The target is a putative ribosomal RNA large subunit methyltransferase H from Archaea.

Target sequence: MYMGRIIVHLHGRPSDKKMAGLIEDYSSRLKSKVKIEIHNSKLSTEDYISKLPENTILLDEGGEMMSSFEFSKRFEEWVIQTEDTNLAIGPADGFSKGHNHRTISLSPMTFPHELAAVMLIEQLYRSYEISRGSSYHRA

Starting nanobody, numbered sequentially along the chain: QVQLQESGGGLVQAGGSLRLSCAASGNIFSILLMGWYRQAPGKEREFVAGIAGRITDYADSVKGRFTISRDNAKNTVYLQMNSLKPEDTAVYYCAAGAFGDEGAYWGQGTQVTVSS

Modelled complex:
């Protein structure tokens, strides 16, 4: 029984009601497999990073870029392992340089951090649907 | 609730082959991770093989000899066991991790006996 969870870290509660609603909708579909961990919004970027587990992967537009297909393969790798996987969305002003974390990117474009959270959680849900062979993903 | 039923166990000579099946029923739409474990008499249950979507994993002792596969249309996982050795003798258990559930589901087990 070797199923690690995926923990999505946010800097503060989503303040936009529409973004919060989308995060809740997709995360509820993923409930016990994906956990949302909300950190104090008053933390500096460096303090936020310091509270993250050492192996946390940060979402940053300069990180390793992936298609939905590639992300779904990464998702399956995370699911089969026993260790939890930690993914973090940055604060509104993003992640500063000087950290030692791995980074991934869903897009080369810059997005507001609450929209980036929606995009990440939707891609996790999409990955789940791809893995079970549903028609949700139209490839 | 998910129910797992193994089949395909039996007696086989060393060097032979056997194919195990595990059919899942019940609330199966949430099953993403499936796998096989085995337990020899007097030993701890040990991992054999697992599958999540396109990703497979194997215990070192069975790599190259065993192949796990899944038929999503039949909600069935298979373990093809080739080049069997007496050391592979065990009760083989199917296990499933349902998305949204904290624990794993287990089948009743199927006996595999490899004679020299």

All structures and binding outcomes here are computed predictions, and none has been measured in an experiment.

## Round 1: D57→K

The swap is D57→K in the binder's CDR2, where the aspartate only grazes target I80. The variant ranks better than the starting design and becomes the incumbent.

K57 rests against I80, while binder F29 loses its backbone hydrogen bond to target Y128. Lysine's long carbon stem probably covers the isoleucine better than a short carboxylate can. Its positive charge may also suit a target helix that carries E76 and E77.

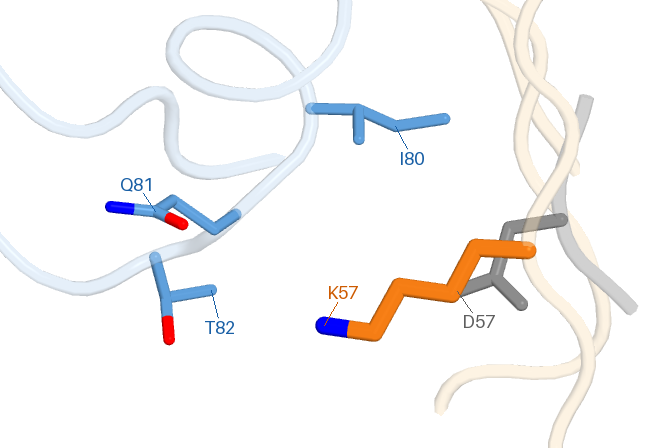
D57→K beside target I80, Q81 and T82, with the old side chain gray, the new one orange and target residues blue. Each close-up shows one of several predicted models, with close polar atoms joined by dashes; the discussion ignores those that don't recur across predictions.

## Round 2: L33→I/I55→V

Next comes L33→I/I55→V. In CDR1, L33 lies against target M1, M3 and I80, and in CDR2, I55 sits along target K73, E76, E77 and I80. The pair ranks better, and both swaps carry forward.

I33 and V55 keep the same partners, so the contacts do not explain the gain. A subtly better fit of these hydrophobic side chains is plausible, but neither swap can be credited alone.

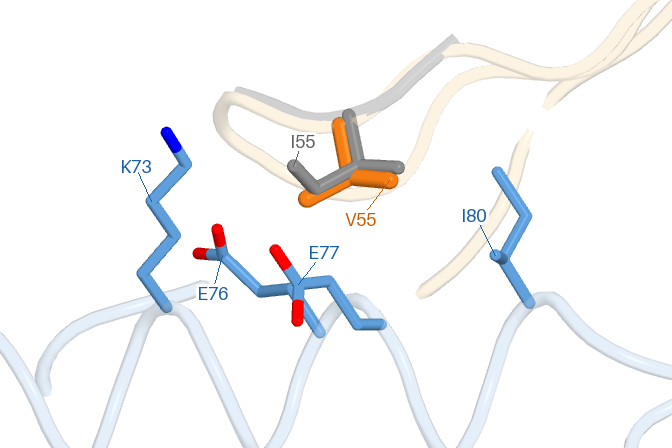
I55→V with target K73, E76, E77 and I80.

## Round 3: V55→M/F99→L

This round tries V55→M/F99→L. V55 touches target K73, E76, E77 and I80, while F99 in CDR3 nestles against target L30, K33 and Y128. The ranking hardly moves, so the incumbent stays.

M55 gives up K73, and L99 keeps all of the phenylalanine's partners. Binder F29 regains its backbone hydrogen bond to Y128, and binder L32 and A52 pick up target K33 and V79, respectively. Both sites seem to accept other hydrophobic shapes, although opposing effects could be cancelling.

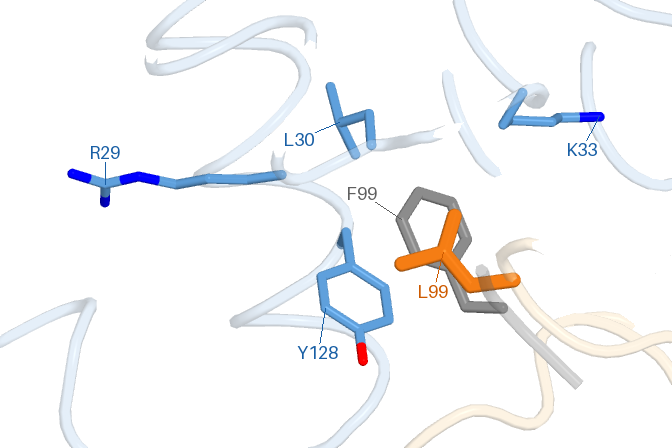
F99→L with target R29, L30, K33 and Y128.

## Round 4: F29→G/V55→N

The swaps are F29→G/V55→N. F29 in CDR1 brushes target Y128 and R132, and V55 covers target K73, E76, E77 and I80. This design ranks far worse and is dropped.

It has no reliably predicted binding position, so there are no new contacts to read. Asparagine may be too polar for a site beside I80, and glycine may loosen CDR1. Either or both could be responsible.

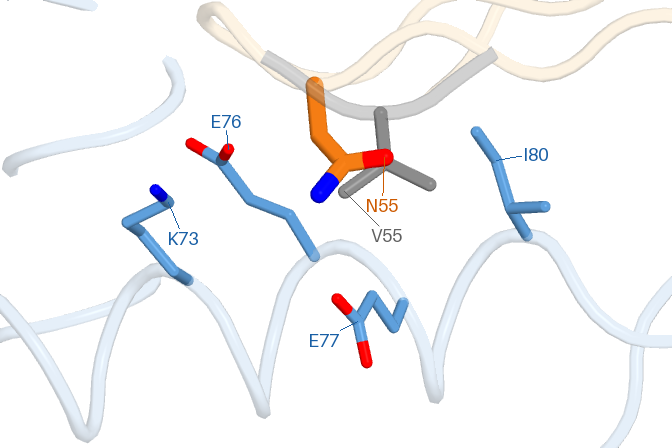
V55→N with target K73, E76, E77 and I80.

## Round 5: I33→Y

I33→Y replaces the CDR1 isoleucine that sits among target M1, M3 and I80. The result is a worse ranking, and I33 stays.

Y33 still meets M3 and I80 but loses M1, as does binder A104. Leucine and isoleucine can both touch M1 from here, which suggests that the large, flat ring fits this hydrophobic cluster poorly and unsettles the target's N-terminus.

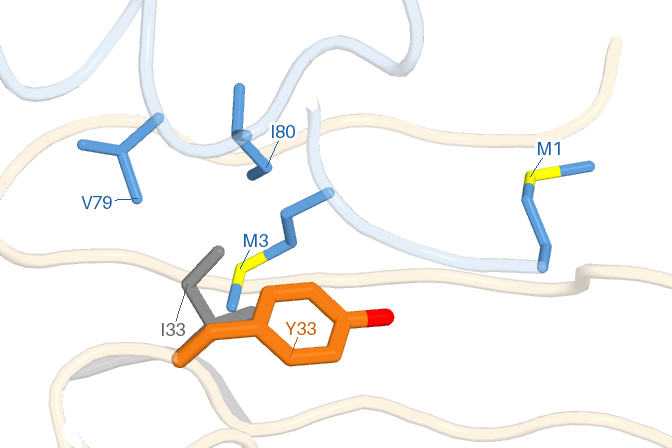
I33→Y with target M1, M3, V79 and I80.

## Round 6: F29→D/A95→V

In F29→D/A95→V, both old residues make only light contact, F29 with target Y128 and R132, and A95 at the base of CDR3 with target M1. The variant ranks level with the incumbent and is not kept.

D29 stays at the fringe and forms no salt bridge with R132, while V95 leans more firmly on M1. Unless the effects offset each other, neither the ring at 29 nor extra bulk at 95 appears to matter much.

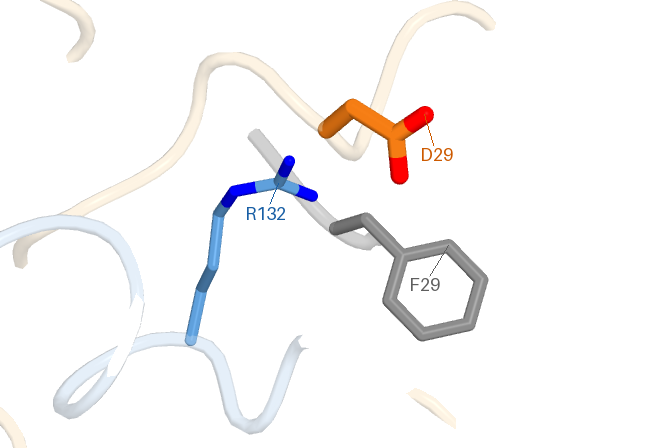
F29→D near target R132.

## Round 7: G97→E

G97→E adds an acidic side chain to CDR3, where the glycine skims target M1 and M3. It ranks about the same, leaving the incumbent in place.

E97 lies against M3 and forms a salt bridge with target K33, but binder V55 loses touch with target I80. That loss, together with the cost of drawing charged groups out of water, may cancel the benefit of the new bridge.

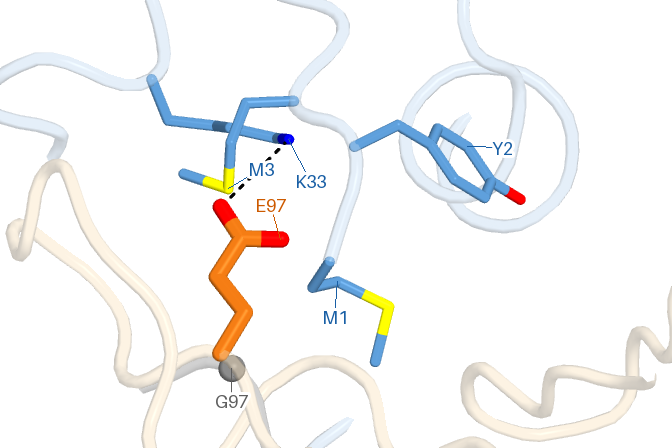
G97→E with target M1, Y2, M3 and K33.

## Round 8: A52→K/A96→G

The pair here is A52→K/A96→G. A52 in CDR2 presses on target I80, and A96 in CDR3 is only just in contact with target M1. The ranking is far worse, and both alanines stay.

The prediction settles on no dependable arrangement of the two proteins. A long, charged lysine could crowd the space beside I80, and glycine could make the base of CDR3 too flexible, but their effects cannot be separated.

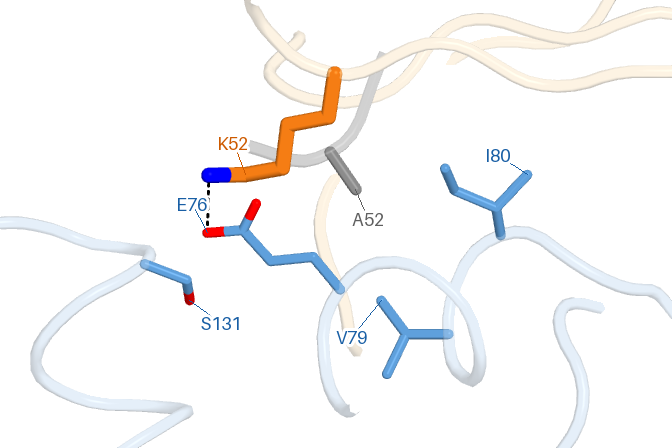
A52→K with target E76, V79, I80 and S131.

## Round 9: A98→G

A98→G removes the methyl group from a CDR3 residue that has only a glancing contact with target M3. With an essentially unchanged ranking, it does not displace the incumbent.

G98 remains just as marginal, so the methyl probably contributes little. Binder F29 again forms its backbone hydrogen bond to target Y128, which has now come and gone without tracking the ranking.

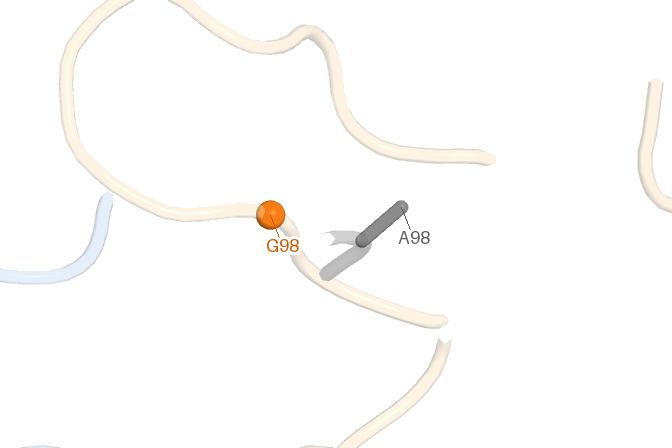
A98→G, with the old binder laid onto the new pose and no target residue close enough to be drawn.

## Round 10: L32→G

The swap L32→G takes away a CDR1 side chain that lies against target F75 and Y128. The design ranks worse and is set aside.

The binder shifts on the target, leaving G32 in faint contact with S131 and R132. Binder Y37 and A104 both lose target M1, while Y37 gains target Y2 and binder A52 gains target E76. The leucine likely acts as an anchor, filling space by the aromatic rings and holding the rest of the binding face in register.

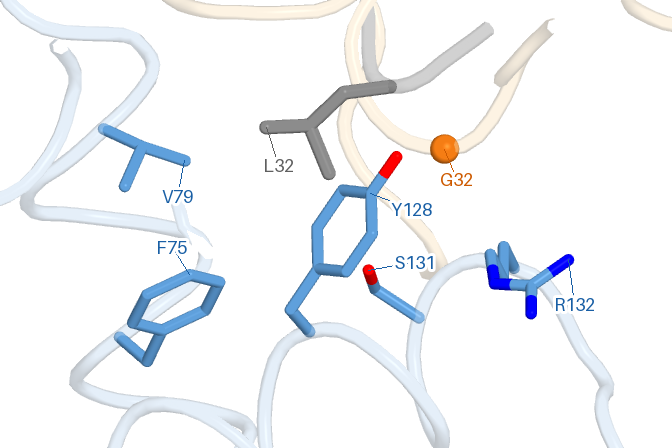
L32→G with target F75, V79, Y128, S131 and R132.

## Round 11: A52→S

A52→S adds a hydroxyl to the CDR2 alanine that abuts target I80. Serine ranks worse, so alanine is retained.

S52 still touches I80, and the contacts give no direct explanation. One inference is that the hydroxyl is partly buried against a hydrophobic surface without a hydrogen-bond partner. A preference for a small, nonpolar residue would also fit round 8, though lysine was not tested alone there.

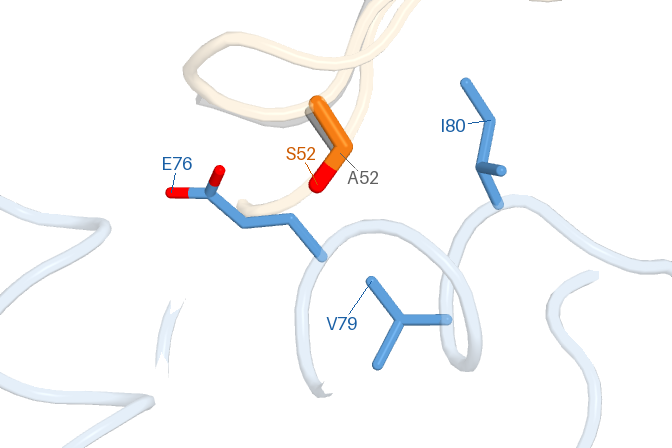
A52→S with target E76, V79 and I80.

## Round 12: L32→A/I33→S

L32→A/I33→S changes neighbouring CDR1 residues. L32 contacts target F75 and Y128, and I33 contacts target M1, M3 and I80. Together the swaps rank far worse, and the incumbent stands.

No trustworthy complex emerges. Shortening both side chains, and making one polar, probably strips away much of the hydrophobic centre of the interface. This agrees with round 10, but the share due to each swap is unknown.

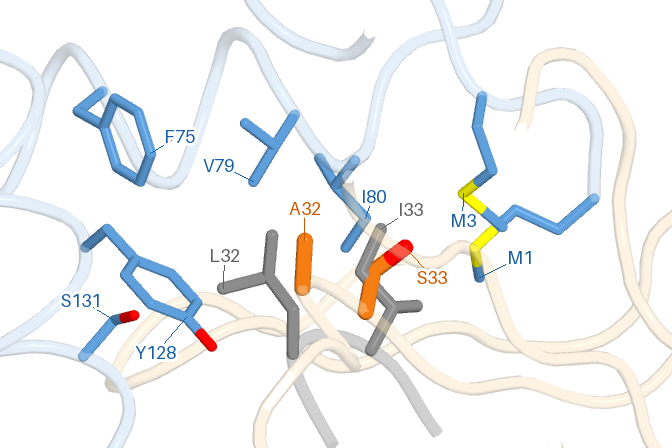
L32→A/I33→S with target M1, M3, F75, V79, I80, Y128 and S131.

## Round 13: F29→L

F29→L revisits the CDR1 residue that lightly touches target Y128 and R132. There is no real change in rank, and F29 remains.

Leucine makes the same weak contacts. Along with the aspartate of round 6, this suggests that the side chain here is peripheral. It also casts some suspicion on V55→N in round 4, although glycine at 29 could have had its own effect on the backbone.

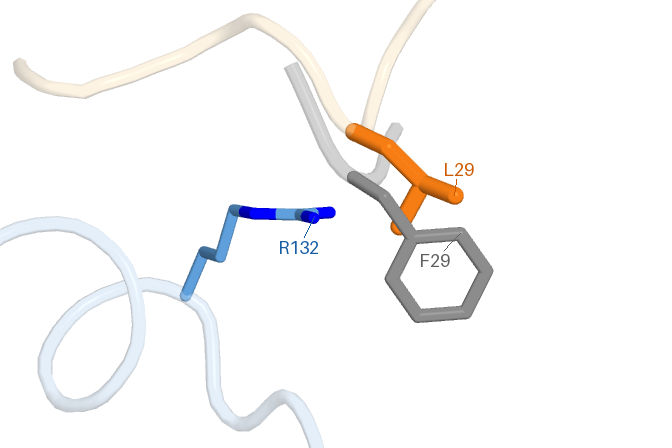
F29→L near target R132.

## Round 14: K57→M

K57→M exchanges the CDR2 lysine lying on target I80 for an uncharged residue of similar length. The variant ranks worse, and lysine keeps its place.

M57 also lies on I80, so that contact alone cannot account for lysine's advantage. Since lysine outranks both aspartate and methionine, its positive charge may help, perhaps through longer-range attraction to target E76 and E77. No salt bridge from K57 appears in the predictions.

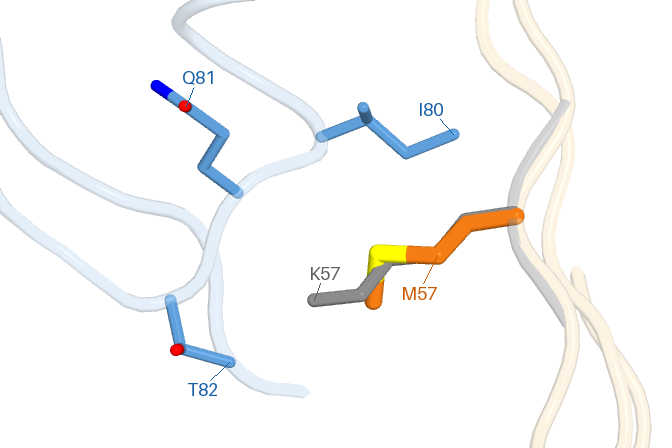
K57→M with target I80, Q81 and T82.

## Round 15: I51→W

The swap is I51→W in CDR2, where the isoleucine scarcely reaches target I80. Tryptophan ranks worse and is discarded.

W51 is no more engaged with I80, and the interface does not explain the drop. In nanobodies this side chain usually points into the domain, so a bulky indole may disturb the support beneath CDR2.

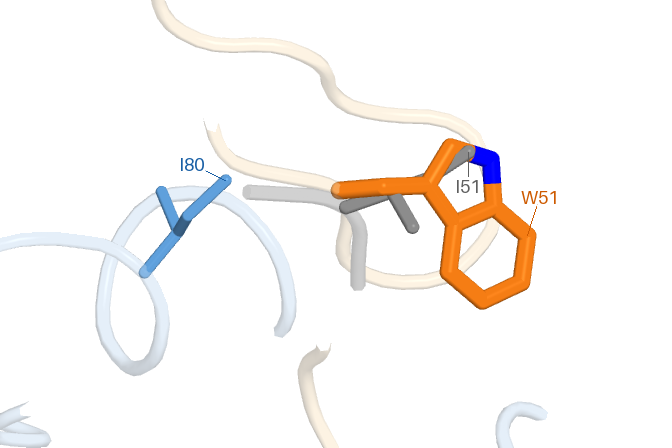
I51→W near target I80.

## Round 16: G35→D

G35→D puts a carboxylate at the end of CDR1, where glycine makes slight contact with target M1. The design ranks on a par with the incumbent, which is kept.

D35 finds no consistent partner on the target, while binder L32 gains a contact with target K33. The charge seems to be tolerated without adding anything useful.

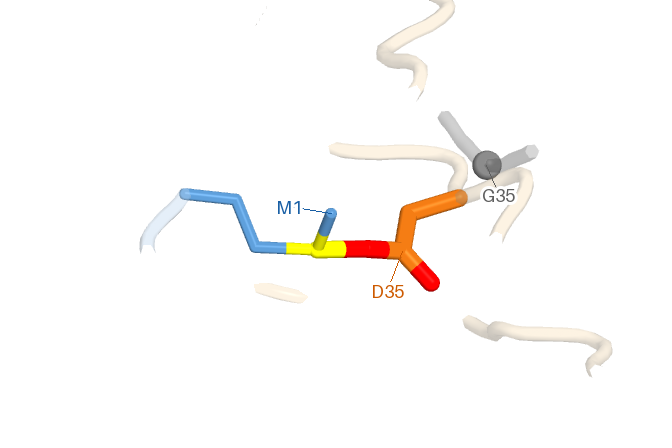
G35→D near target M1.

## Round 17: F99→I/A104→P

F99→I/A104→P makes two changes in CDR3. F99 lies against target L30, K33 and Y128, and A104 touches target M1. The pair ranks far better and becomes the new incumbent.

I99 keeps L30 and Y128 but releases K33, which binder L32 now contacts. P104 reaches target Y2 as well as M1, and binder D101 gains a hydrogen bond to target S32. Proline may stiffen CDR3 while adding nonpolar surface, and the smaller isoleucine may let the loop sit closer. Neither swap is tested alone, so the gain belongs to the pair.

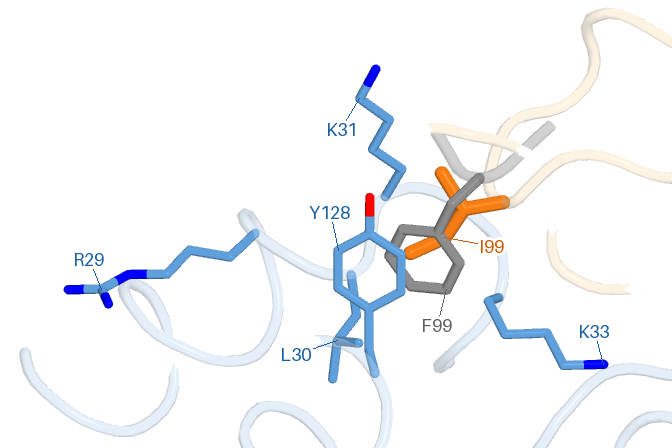
F99→I with target R29, L30, K31, K33 and Y128.

## The best design

The overall best carries L33→I/I55→V/D57→K/F99→I/A104→P. It ranks far better than the start, and its interface is predicted with confidence.

Final sequence: QVQLQESGGGLVQAGGSLRLSCAASGNIFSILIMGWYRQAPGKEREFVAGIAGRVTKYADSVKGRFTISRDNAKNTVYLQMNSLKPEDTAVYYCAAGAIGDEGPYWGQGTQVTVSS

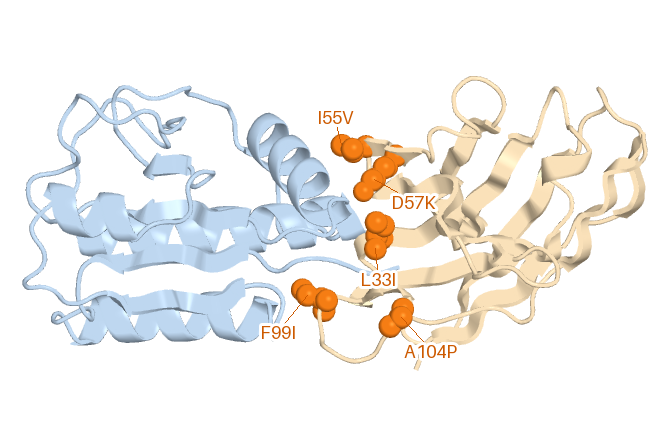
The final complex, with the target pale blue, the binder pale orange and side chains that differ from the start shown as orange spheres.

## What this target wants

The predictions favor a hydrophobic centre built from medium-sized aliphatic side chains. Binder L32 meets target M3, K33, F75 and Y128, binder I33 links target M1 and M3 to I80, and binder I99 covers target L30 and Y128. Around target I80, they favor a small nonpolar residue at binder position 52, a compact hydrophobic one such as valine at 55, and lysine at 57.

The target's N-terminal M1 and Y2 are enclosed by binder Y37, F47, A95, P104 and W106, and binder A96 makes a backbone hydrogen bond with M1. Proline at 104 is favored in combination with isoleucine at 99. Polar contacts complete the modelled interface: binder R54 forms a salt bridge with target E76 and hydrogen bonds with S72 and the F69 backbone, while binder D101 pairs with target R5 and S32. Neither R54 nor D101 is varied, so their importance is inferred from contacts alone.

The predictions disfavor removing the side chain at binder position 32, placing tyrosine at 33 or tryptophan at 51, adding a hydroxyl at 52, and giving up the lysine at 57. The largest drops come from paired swaps that combine a smaller residue with a polar or charged one at 33, 52 or 55. Positions 29, 35, 97 and 98 look more permissive, but the swaps tolerated there bring no predicted gain, even when one adds a salt bridge.